# Shaping a nanobody against a stage 0 sporulation protein A homolog

Our target, a stage 0 sporulation protein A homolog from Desulfitibacter: MTKILVIEDEINISFVLKTFLNEEGYEVVVAENGTKGLSLLQTQLLPDVILLDLKMPGMKGRVVAETIKANERLKRIPIVIISGSFSNSKDFPPKDAYNAYITKPFELLEVLEVIKKLTNHRKNIAI

Our starting binder, a nanobody: QVQLQESGGGLVQAGGSLRLSCAASGNLFSIYYVGWYRQAPGKEREFVAAIVLSGTTNYADSVKGRFTISRDNAKNTVYLQMNSLKPEDTAVYYCASDIERYWGQGTQVTVSS

Co-folded model of the target and the binder:
């Protein structure tokens, strides 16, 4: 089962993402902030994709993305940025620190299509 | 194309009840999520309650135990049952779909003391 980590502080957004993606057959874990997200990556089985909000209280999403990509065990995990921030702001991570980007407000189909594209590269794994 | 139409607003005395309706049209993904939001004069719009197509719900703390969201998928209509209304519940109530992408016109709820 494809596993998704959602790092998002807005409860209604994380509720919809978790509920929708669970119904689509994904295992979804939600972290309410960057610190919790990084903690889960240290202590749980690794996700197949990370959905990451850039603007959160406390640890900024850019820092989360850069921390993941600096870690040899984590750096290959695809990261999808979901944010209202534009790609040329200081809060946006470098392009080599993420794999896709979705602007808020977003459509659920857009999120699903991006996840399918990023996980299709892994369907060579025998099940 | 998503279309959202709220109805059921009005004037009610404190302690009373109202039921709001949101008639929705669109494809399954665009009406998967329907949320109720409200905006009082001079305040930011705030989340009230949401329901997804499967019936799973979410509520703001300020309305838990007083408000109930439900949906009739055959009619593509979402309901907000508001009980034990307080003057603080006075606002324009909006339904939204596709995670706040599409919005209705709003319906006024006024709770008098």

The site is largely helical. One stretch of the target presents Ile11, Asn12, Ile13, Phe15, Val16, Thr19, Phe20 and Glu23. Beside it, a loop of Pro105, Phe106 and Glu107 leads into helical Leu108 and Leu109.

Every structure and binding outcome here comes from computation, not experiment. Each step changes the binder and compares it with the baseline, our best design so far. Numbering runs sequentially along each chain, without an antibody scheme.

## 1. A50Y/T56Y

We begin in CDR2, where Ala50 grazes the target's Phe15 and Thr56 packs against Phe15 and Thr19. In the complex, A50Y/T56Y is predicted to reduce affinity sharply. No reliable pose emerges. Two large rings may crowd Phe15, though either could be responsible.

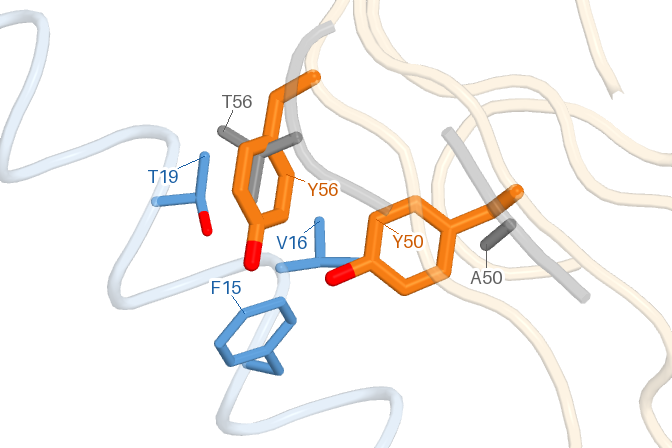
A50Y and T56Y near Phe15, Val16 and Thr19, with old side chains gray, new ones orange and target residues blue. Here and below, any dashes link polar atoms that lie close in one sampled model; some don't hold up in repeat predictions, and the text doesn't count them.

## 2. Y32L/S54A

Tyr32 in CDR1 packs against the target's Phe20, Glu23 and Leu108, and hydrogen-bonds to Glu23 and the Phe20 backbone. Ser54 in CDR2 also bonds to Glu23. With Y32L/S54A in place, the binder is predicted to fall far short of the baseline. Its placement becomes uncertain, plausibly because both hydroxyls serving Glu23 are gone.

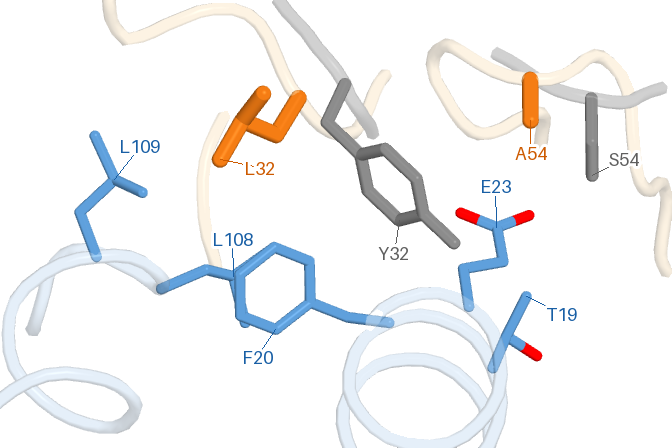
Y32L and S54A near the target's Phe20, Glu23 and Leu108.

## 3. I99F/R101S

In CDR3, Ile99 rests on the target's Val16, Phe106 and Leu108. Arg101 forms a salt bridge with Glu107 and bonds to the Pro105 backbone. If you make I99F/R101S, predicted binding goes down steeply. We have no trustworthy pose to inspect, but phenylalanine may be too bulky here, and serine cannot form the salt bridge.

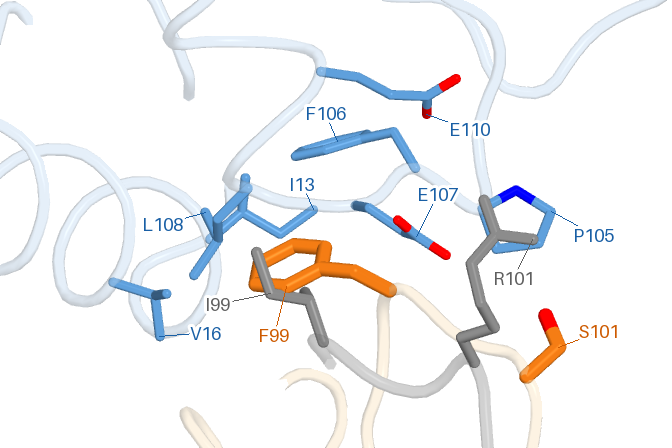
I99F and R101S beside the target's Val16 and residues Pro105 through Leu108.

## 4. S30R/N58Q

Ser30 in CDR1 makes no lasting contact, while Asn58 in CDR2 lies against the target's Phe15. With S30R/N58Q, the modelled binder appears to hold on about as tightly as the baseline. Gln58 stays on Phe15. Arg30 gains a salt bridge to Glu107, but the binder's Arg101 stops packing there, so the arginines may be competing for one partner.

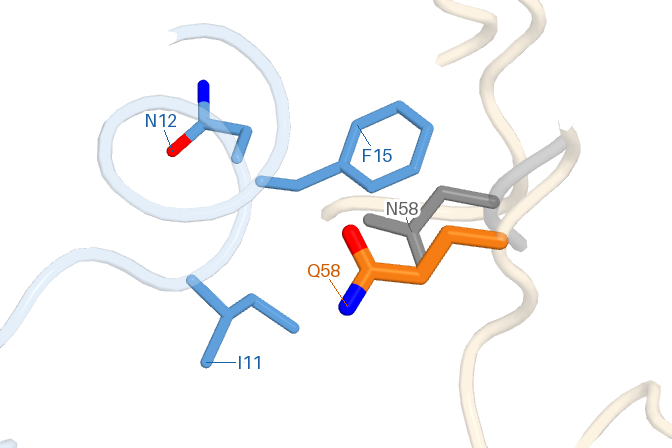
N58Q near the target's Ile11, Asn12 and Phe15.

## 5. S54R/I99M

Ser54 bonds to the target's Glu23, and Ile99 covers Val16, Phe106 and Leu108. The predicted verdict on S54R/I99M: essentially no effect. Arg54 merely packs against Glu23, which suggests the serine's hydrogen bond is dispensable. Flexible Met99 trades Leu108 for Ile13, and the binder's Arg101 loses its packing on Glu107.

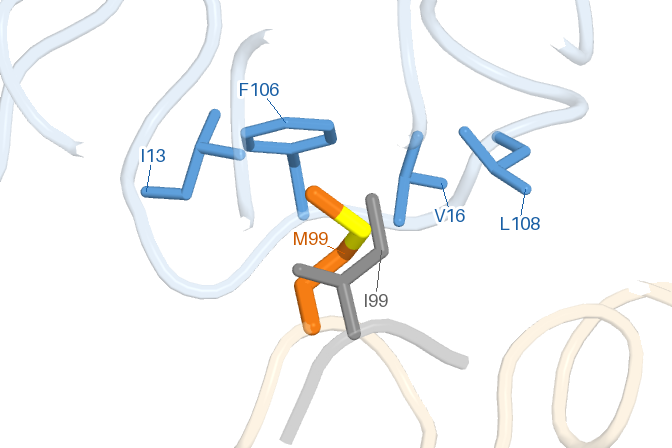
I99M among the target's Ile13, Val16, Phe106 and Leu108.

## 6. F29W/T56I

Phe29 in CDR1 leans on the target's Phe20 and Leu109, and Thr56 on Phe15 and Thr19. In the F29W/T56I mutant, predicted binding is roughly preserved. Both new residues keep the same partners, so extra hydrophobic surface seems to buy little here. We still have our starting baseline.

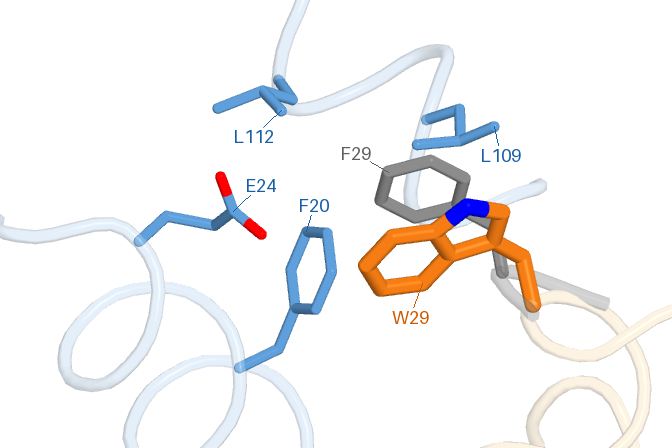
F29W beside the target's Phe20 and Leu109.

## 7. T56K/I99V

Again we change Thr56, on the target's Phe15 and Thr19, and Ile99, on Val16, Phe106 and Leu108. T56K/I99V is predicted to enhance affinity greatly, and it becomes the baseline.

Both residues keep their partners, and the binder's Tyr102 gains a hydrogen bond to Glu107. Smaller valine may let CDR3 settle closer, while lysine's long carbon chain can lie against Phe15. We cannot divide the credit between them.

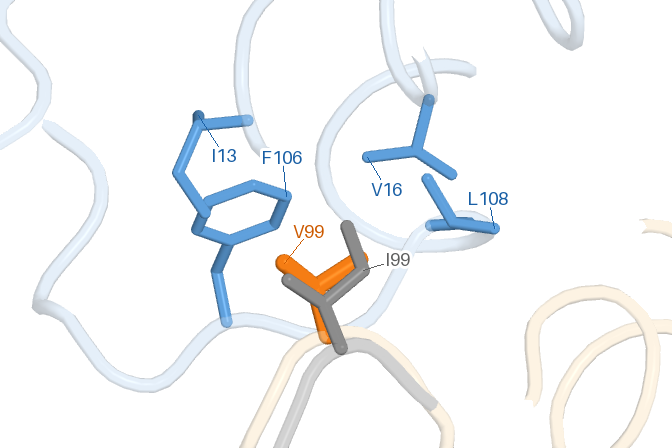
I99V among the target's Ile13, Val16, Phe106 and Leu108.

## 8. Y33N/T57Y

Tyr33 in CDR1 now bonds to the target's Asn12 as well as packing on Val16. Thr57 in CDR2 only brushes Phe15. With Y33N/T57Y, the binder is predicted to underperform the baseline badly. It finds no convincing pose. Asparagine probably cannot span Asn12 and Val16 as tyrosine does, though the new ring at 57 may also interfere.

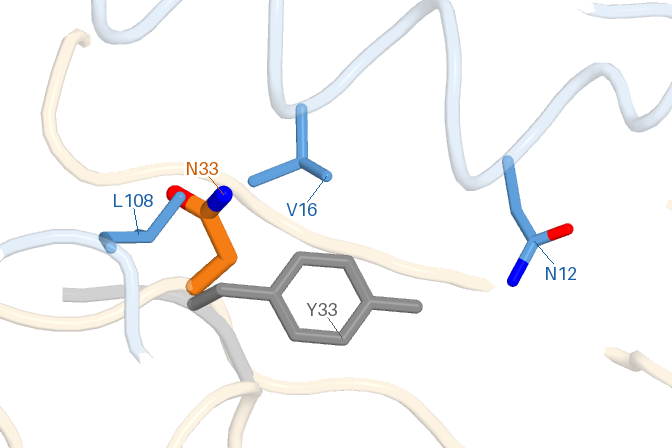
Y33N, laid onto the earlier design's pose, near the target's Asn12, Val16 and Leu108.

## 9. Y32N/N58D

In this baseline, Tyr32 touches the target's Val16 alongside Phe20, Glu23 and Leu108, while Asn58 sits on Phe15. Make Y32N/N58D, and computed binding drops a long way. The pose is unresolved. Likely costs are the lost ring at 32 and a negative charge pressed against the face of Phe15.

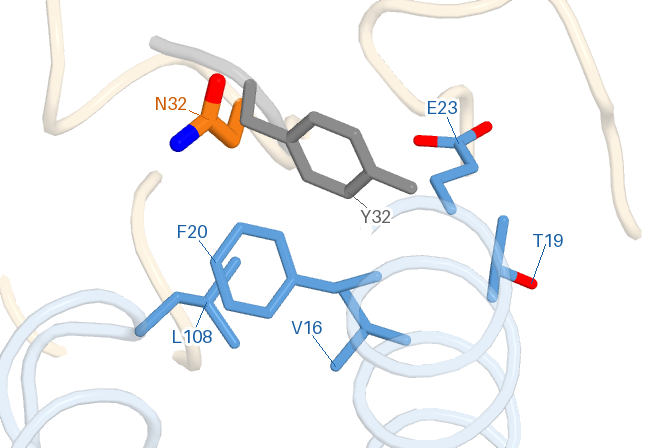
Y32N near the target's Val16, Phe20, Glu23 and Leu108.

## 10. Y32L/S54H

Tyr32 and Ser54 both bond to the target's Glu23, with the tyrosine also gripping Phe20. With Y32L/S54H, the binder appears far weaker in the prediction, and cannot be placed with confidence. Since position 54 tolerates arginine, suspicion falls on Leu32, which is hydrophobic but lacks tyrosine's reach and hydroxyl.

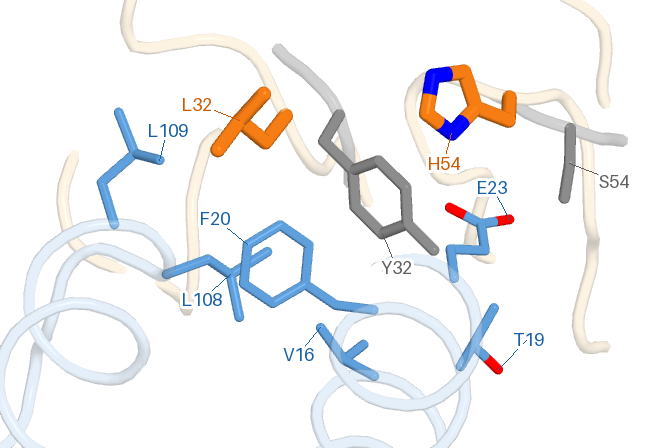
Y32L and S54H near the target's Phe20, Glu23 and Leu108.

## 11. N58Q/R101S

Asn58 touches the target's Phe15, while Arg101 holds Pro105 and forms its salt bridge with Glu107. The computed verdict on N58Q/R101S: favorable. We carry both changes forward.

The longer Gln58 reaches Ile11 too, and Ser101 bonds to the Phe106 backbone. The binder's Phe47 picks up Ile11 and Ala50 packs on Phe15, although Lys56 leaves Thr19. Closer seating around Ile11 and Phe15 may explain the gain, but N58Q brings none in step 4, so context seems to matter. The salt bridge looks optional, pointing to Phe99 as the problem in step 3.

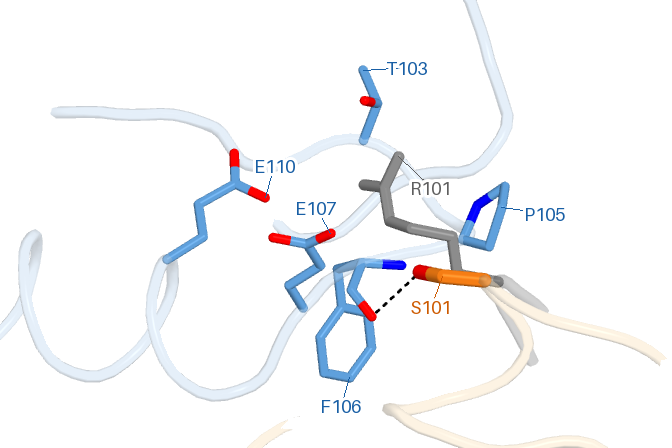
R101S beside the target's Pro105, Phe106 and Glu107.

## 12. Q58V/V99W

Gln58 covers the target's Ile11 and Phe15, and Val99 sits on Val16, Phe106 and Leu108. In the Q58V/V99W mutant, predicted binding is greatly diminished. Val58 keeps its partners, but Trp99 swaps Leu108 for Ile13, and the binder's Ala50 comes off Phe15. Methionine makes that same swap harmlessly, so rigid bulk at 99 is the likelier culprit.

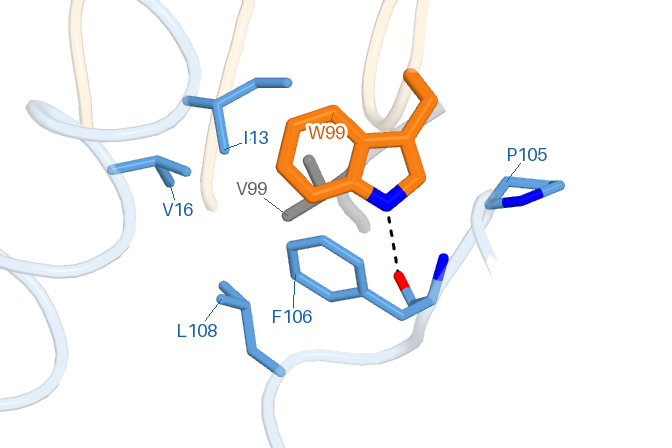
V99W among the target's Ile13, Val16, Phe106 and Leu108.

## 13. K56T/Q58D

Lys56 and Gln58 both lie against the target's Phe15, with Gln58 extending to Ile11. K56T/Q58D is predicted to be strongly affinity-reducing. Thr56 touches only Thr19, and Asp58 only Phe15. Elsewhere, the binder's Phe47 loses Ile11 and Tyr32 loses Val16. Shorter side chains and a more negative charge probably both suit this surface poorly.

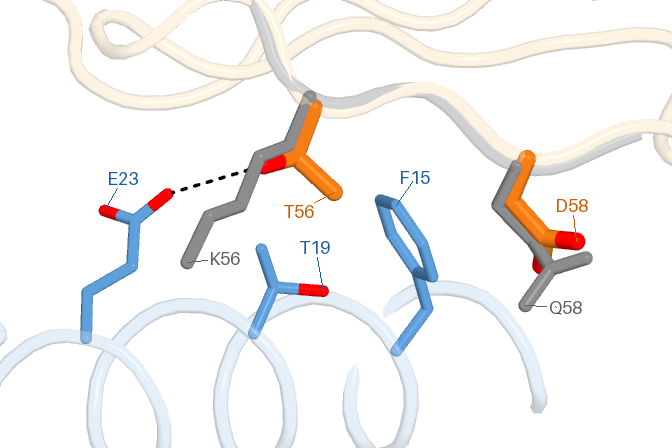
K56T and Q58D near the target's Phe15, Thr19 and Glu23, with the old binder laid onto the new pose.

## 14. Y32E/V99I

Tyr32 bonds to the target's Phe20 and Glu23, and shares Val16 and Leu108 with Val99. With Y32E/V99I in place, the binder is expected to trail the baseline by a wide margin. No dependable pose remains. Isoleucine at 99 is compatible with the starting pose, so the main trouble is probably Glu32, an acid facing Glu23 amid hydrophobic neighbors.

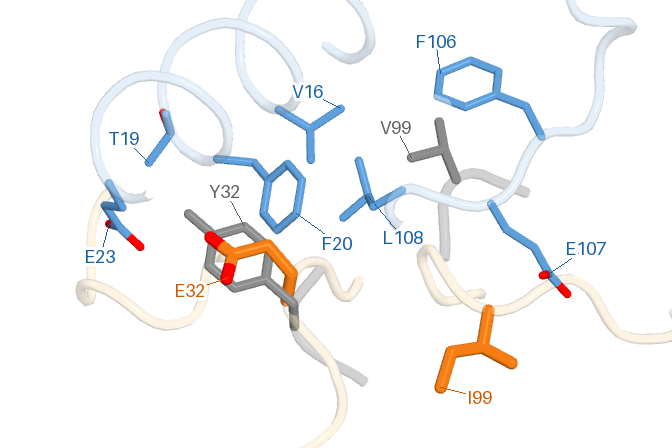
Y32E and V99I, laid onto the earlier design's pose, near the target's Val16, Phe20, Glu23 and Leu108.

## 15. Y32K/S101M

Here we replace Tyr32, on the target's Phe20 and Glu23, and Ser101, bonded to the Phe106 backbone. If you make Y32K/S101M, modelled binding falls heavily.

Lys32 finds no steady partner, even with Glu23 nearby, and Met101 packs on Pro105 and Phe106 without the hydrogen bond. The binder's Ser54 lets go of Glu23, and Val99 shifts from Val16 to Ile13. A complementary charge seems no substitute for the tyrosine.

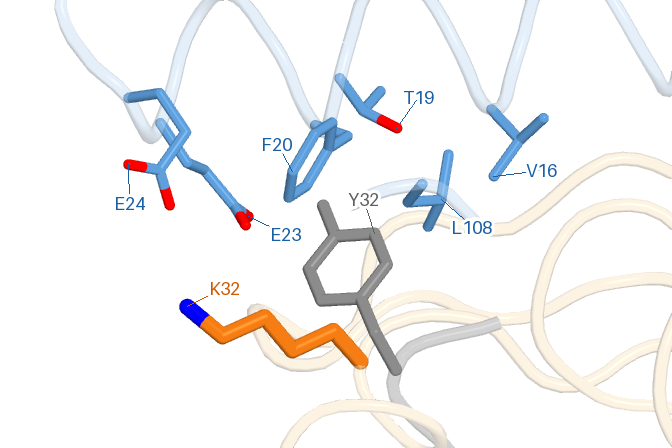
Y32K near the target's Phe20, Glu23 and Leu108.

## 16. D98G/S101R

Asp98 in CDR3 bonds to the target's Leu108 backbone but sits against the like charge of Glu107. Ser101 bonds to the Phe106 backbone. With D98G/S101R, the binder appears to bind more tightly in the prediction, giving us a new baseline.

Gly98 hardly touches the target. Arg101 bonds to the Pro105 backbone and packs on Pro105 and Glu107. The binder's Ser30 now bonds to Glu107, Tyr33 regains Asn12, and Lys56 returns to Thr19. Relief of charge repulsion is a plausible reason, though the restored arginine may contribute.

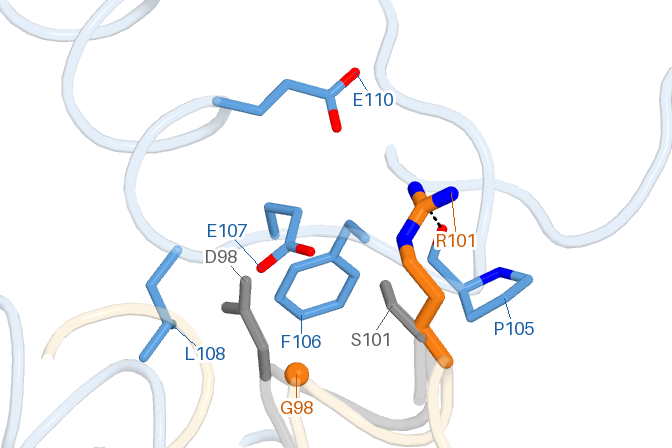
D98G and S101R beside the target's residues Pro105 through Leu108.

## 17. E100L/R101Y

Glu100 in CDR3 hydrogen-bonds to the target's Asn12, and Arg101 to the Pro105 backbone. The predicted verdict on E100L/R101Y: strongly unfavorable. Leu100 only skims Asn12 and Pro105, while Tyr101 packs along Pro105, Phe106 and Glu107. Both hydrogen bonds vanish, as does the one from the binder's Tyr33 to Asn12. Packing apparently cannot replace these polar links.

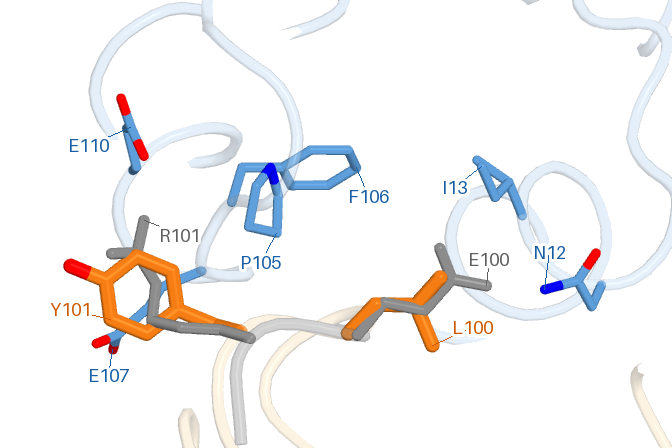
E100L and R101Y near the target's Asn12, Pro105, Phe106 and Glu107.

## What this target wants

Our best design is the one from step 16: QVQLQESGGGLVQAGGSLRLSCAASGNLFSIYYVGWYRQAPGKEREFVAAIVLSGKTQYADSVKGRFTISRDNAKNTVYLQMNSLKPEDTAVYYCASGVERYWGQGTQVTVSS

It carries T56K/N58Q/D98G/I99V, with Arg101 back as it began. Its modelled interface is confident, and it is predicted to bind far better than the starting nanobody.

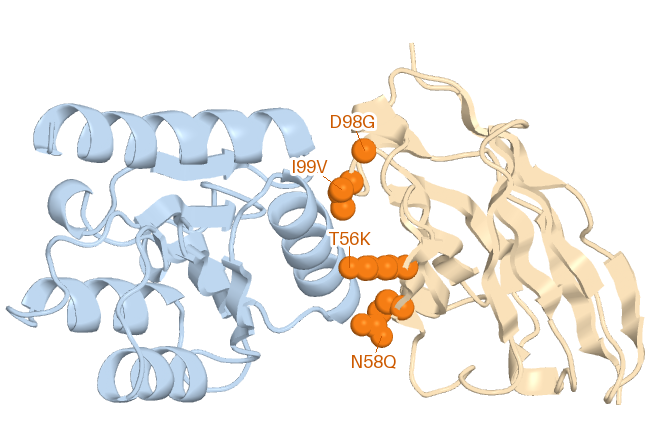
The final complex, with the target pale blue, the binder pale orange and side chains that differ from the start as orange spheres.

Because changes come in pairs, the lessons for single positions are inferences. Above all, the predictions favor keeping the binder's Tyr32, whose ring and hydroxyl suit the target's Phe20, Glu23 and Leu108. Every variant that replaces it fares far worse. Next to it, an aromatic residue at 29 covers Phe20 and Leu109.

They favor a compact hydrophobic residue at 99, such as valine, against the target's Val16, Phe106 and Leu108. Around Phe15 and Ile11, they favor long, flexible Lys56 and Gln58, with a small residue at 50. The target's Asn12 is best served by hydrogen-bonding partners, here Tyr33, Glu100 and framework Tyr37. Along the Pro105 to Glu107 loop, they favor a backbone hydrogen bond from arginine or serine at 101, and no acid at 98.

What they disfavor is aromatic bulk at 99 or at 50 and 56 together, aspartate at 58, and trading the hydrogen bonds at 100 and 101 for packing alone.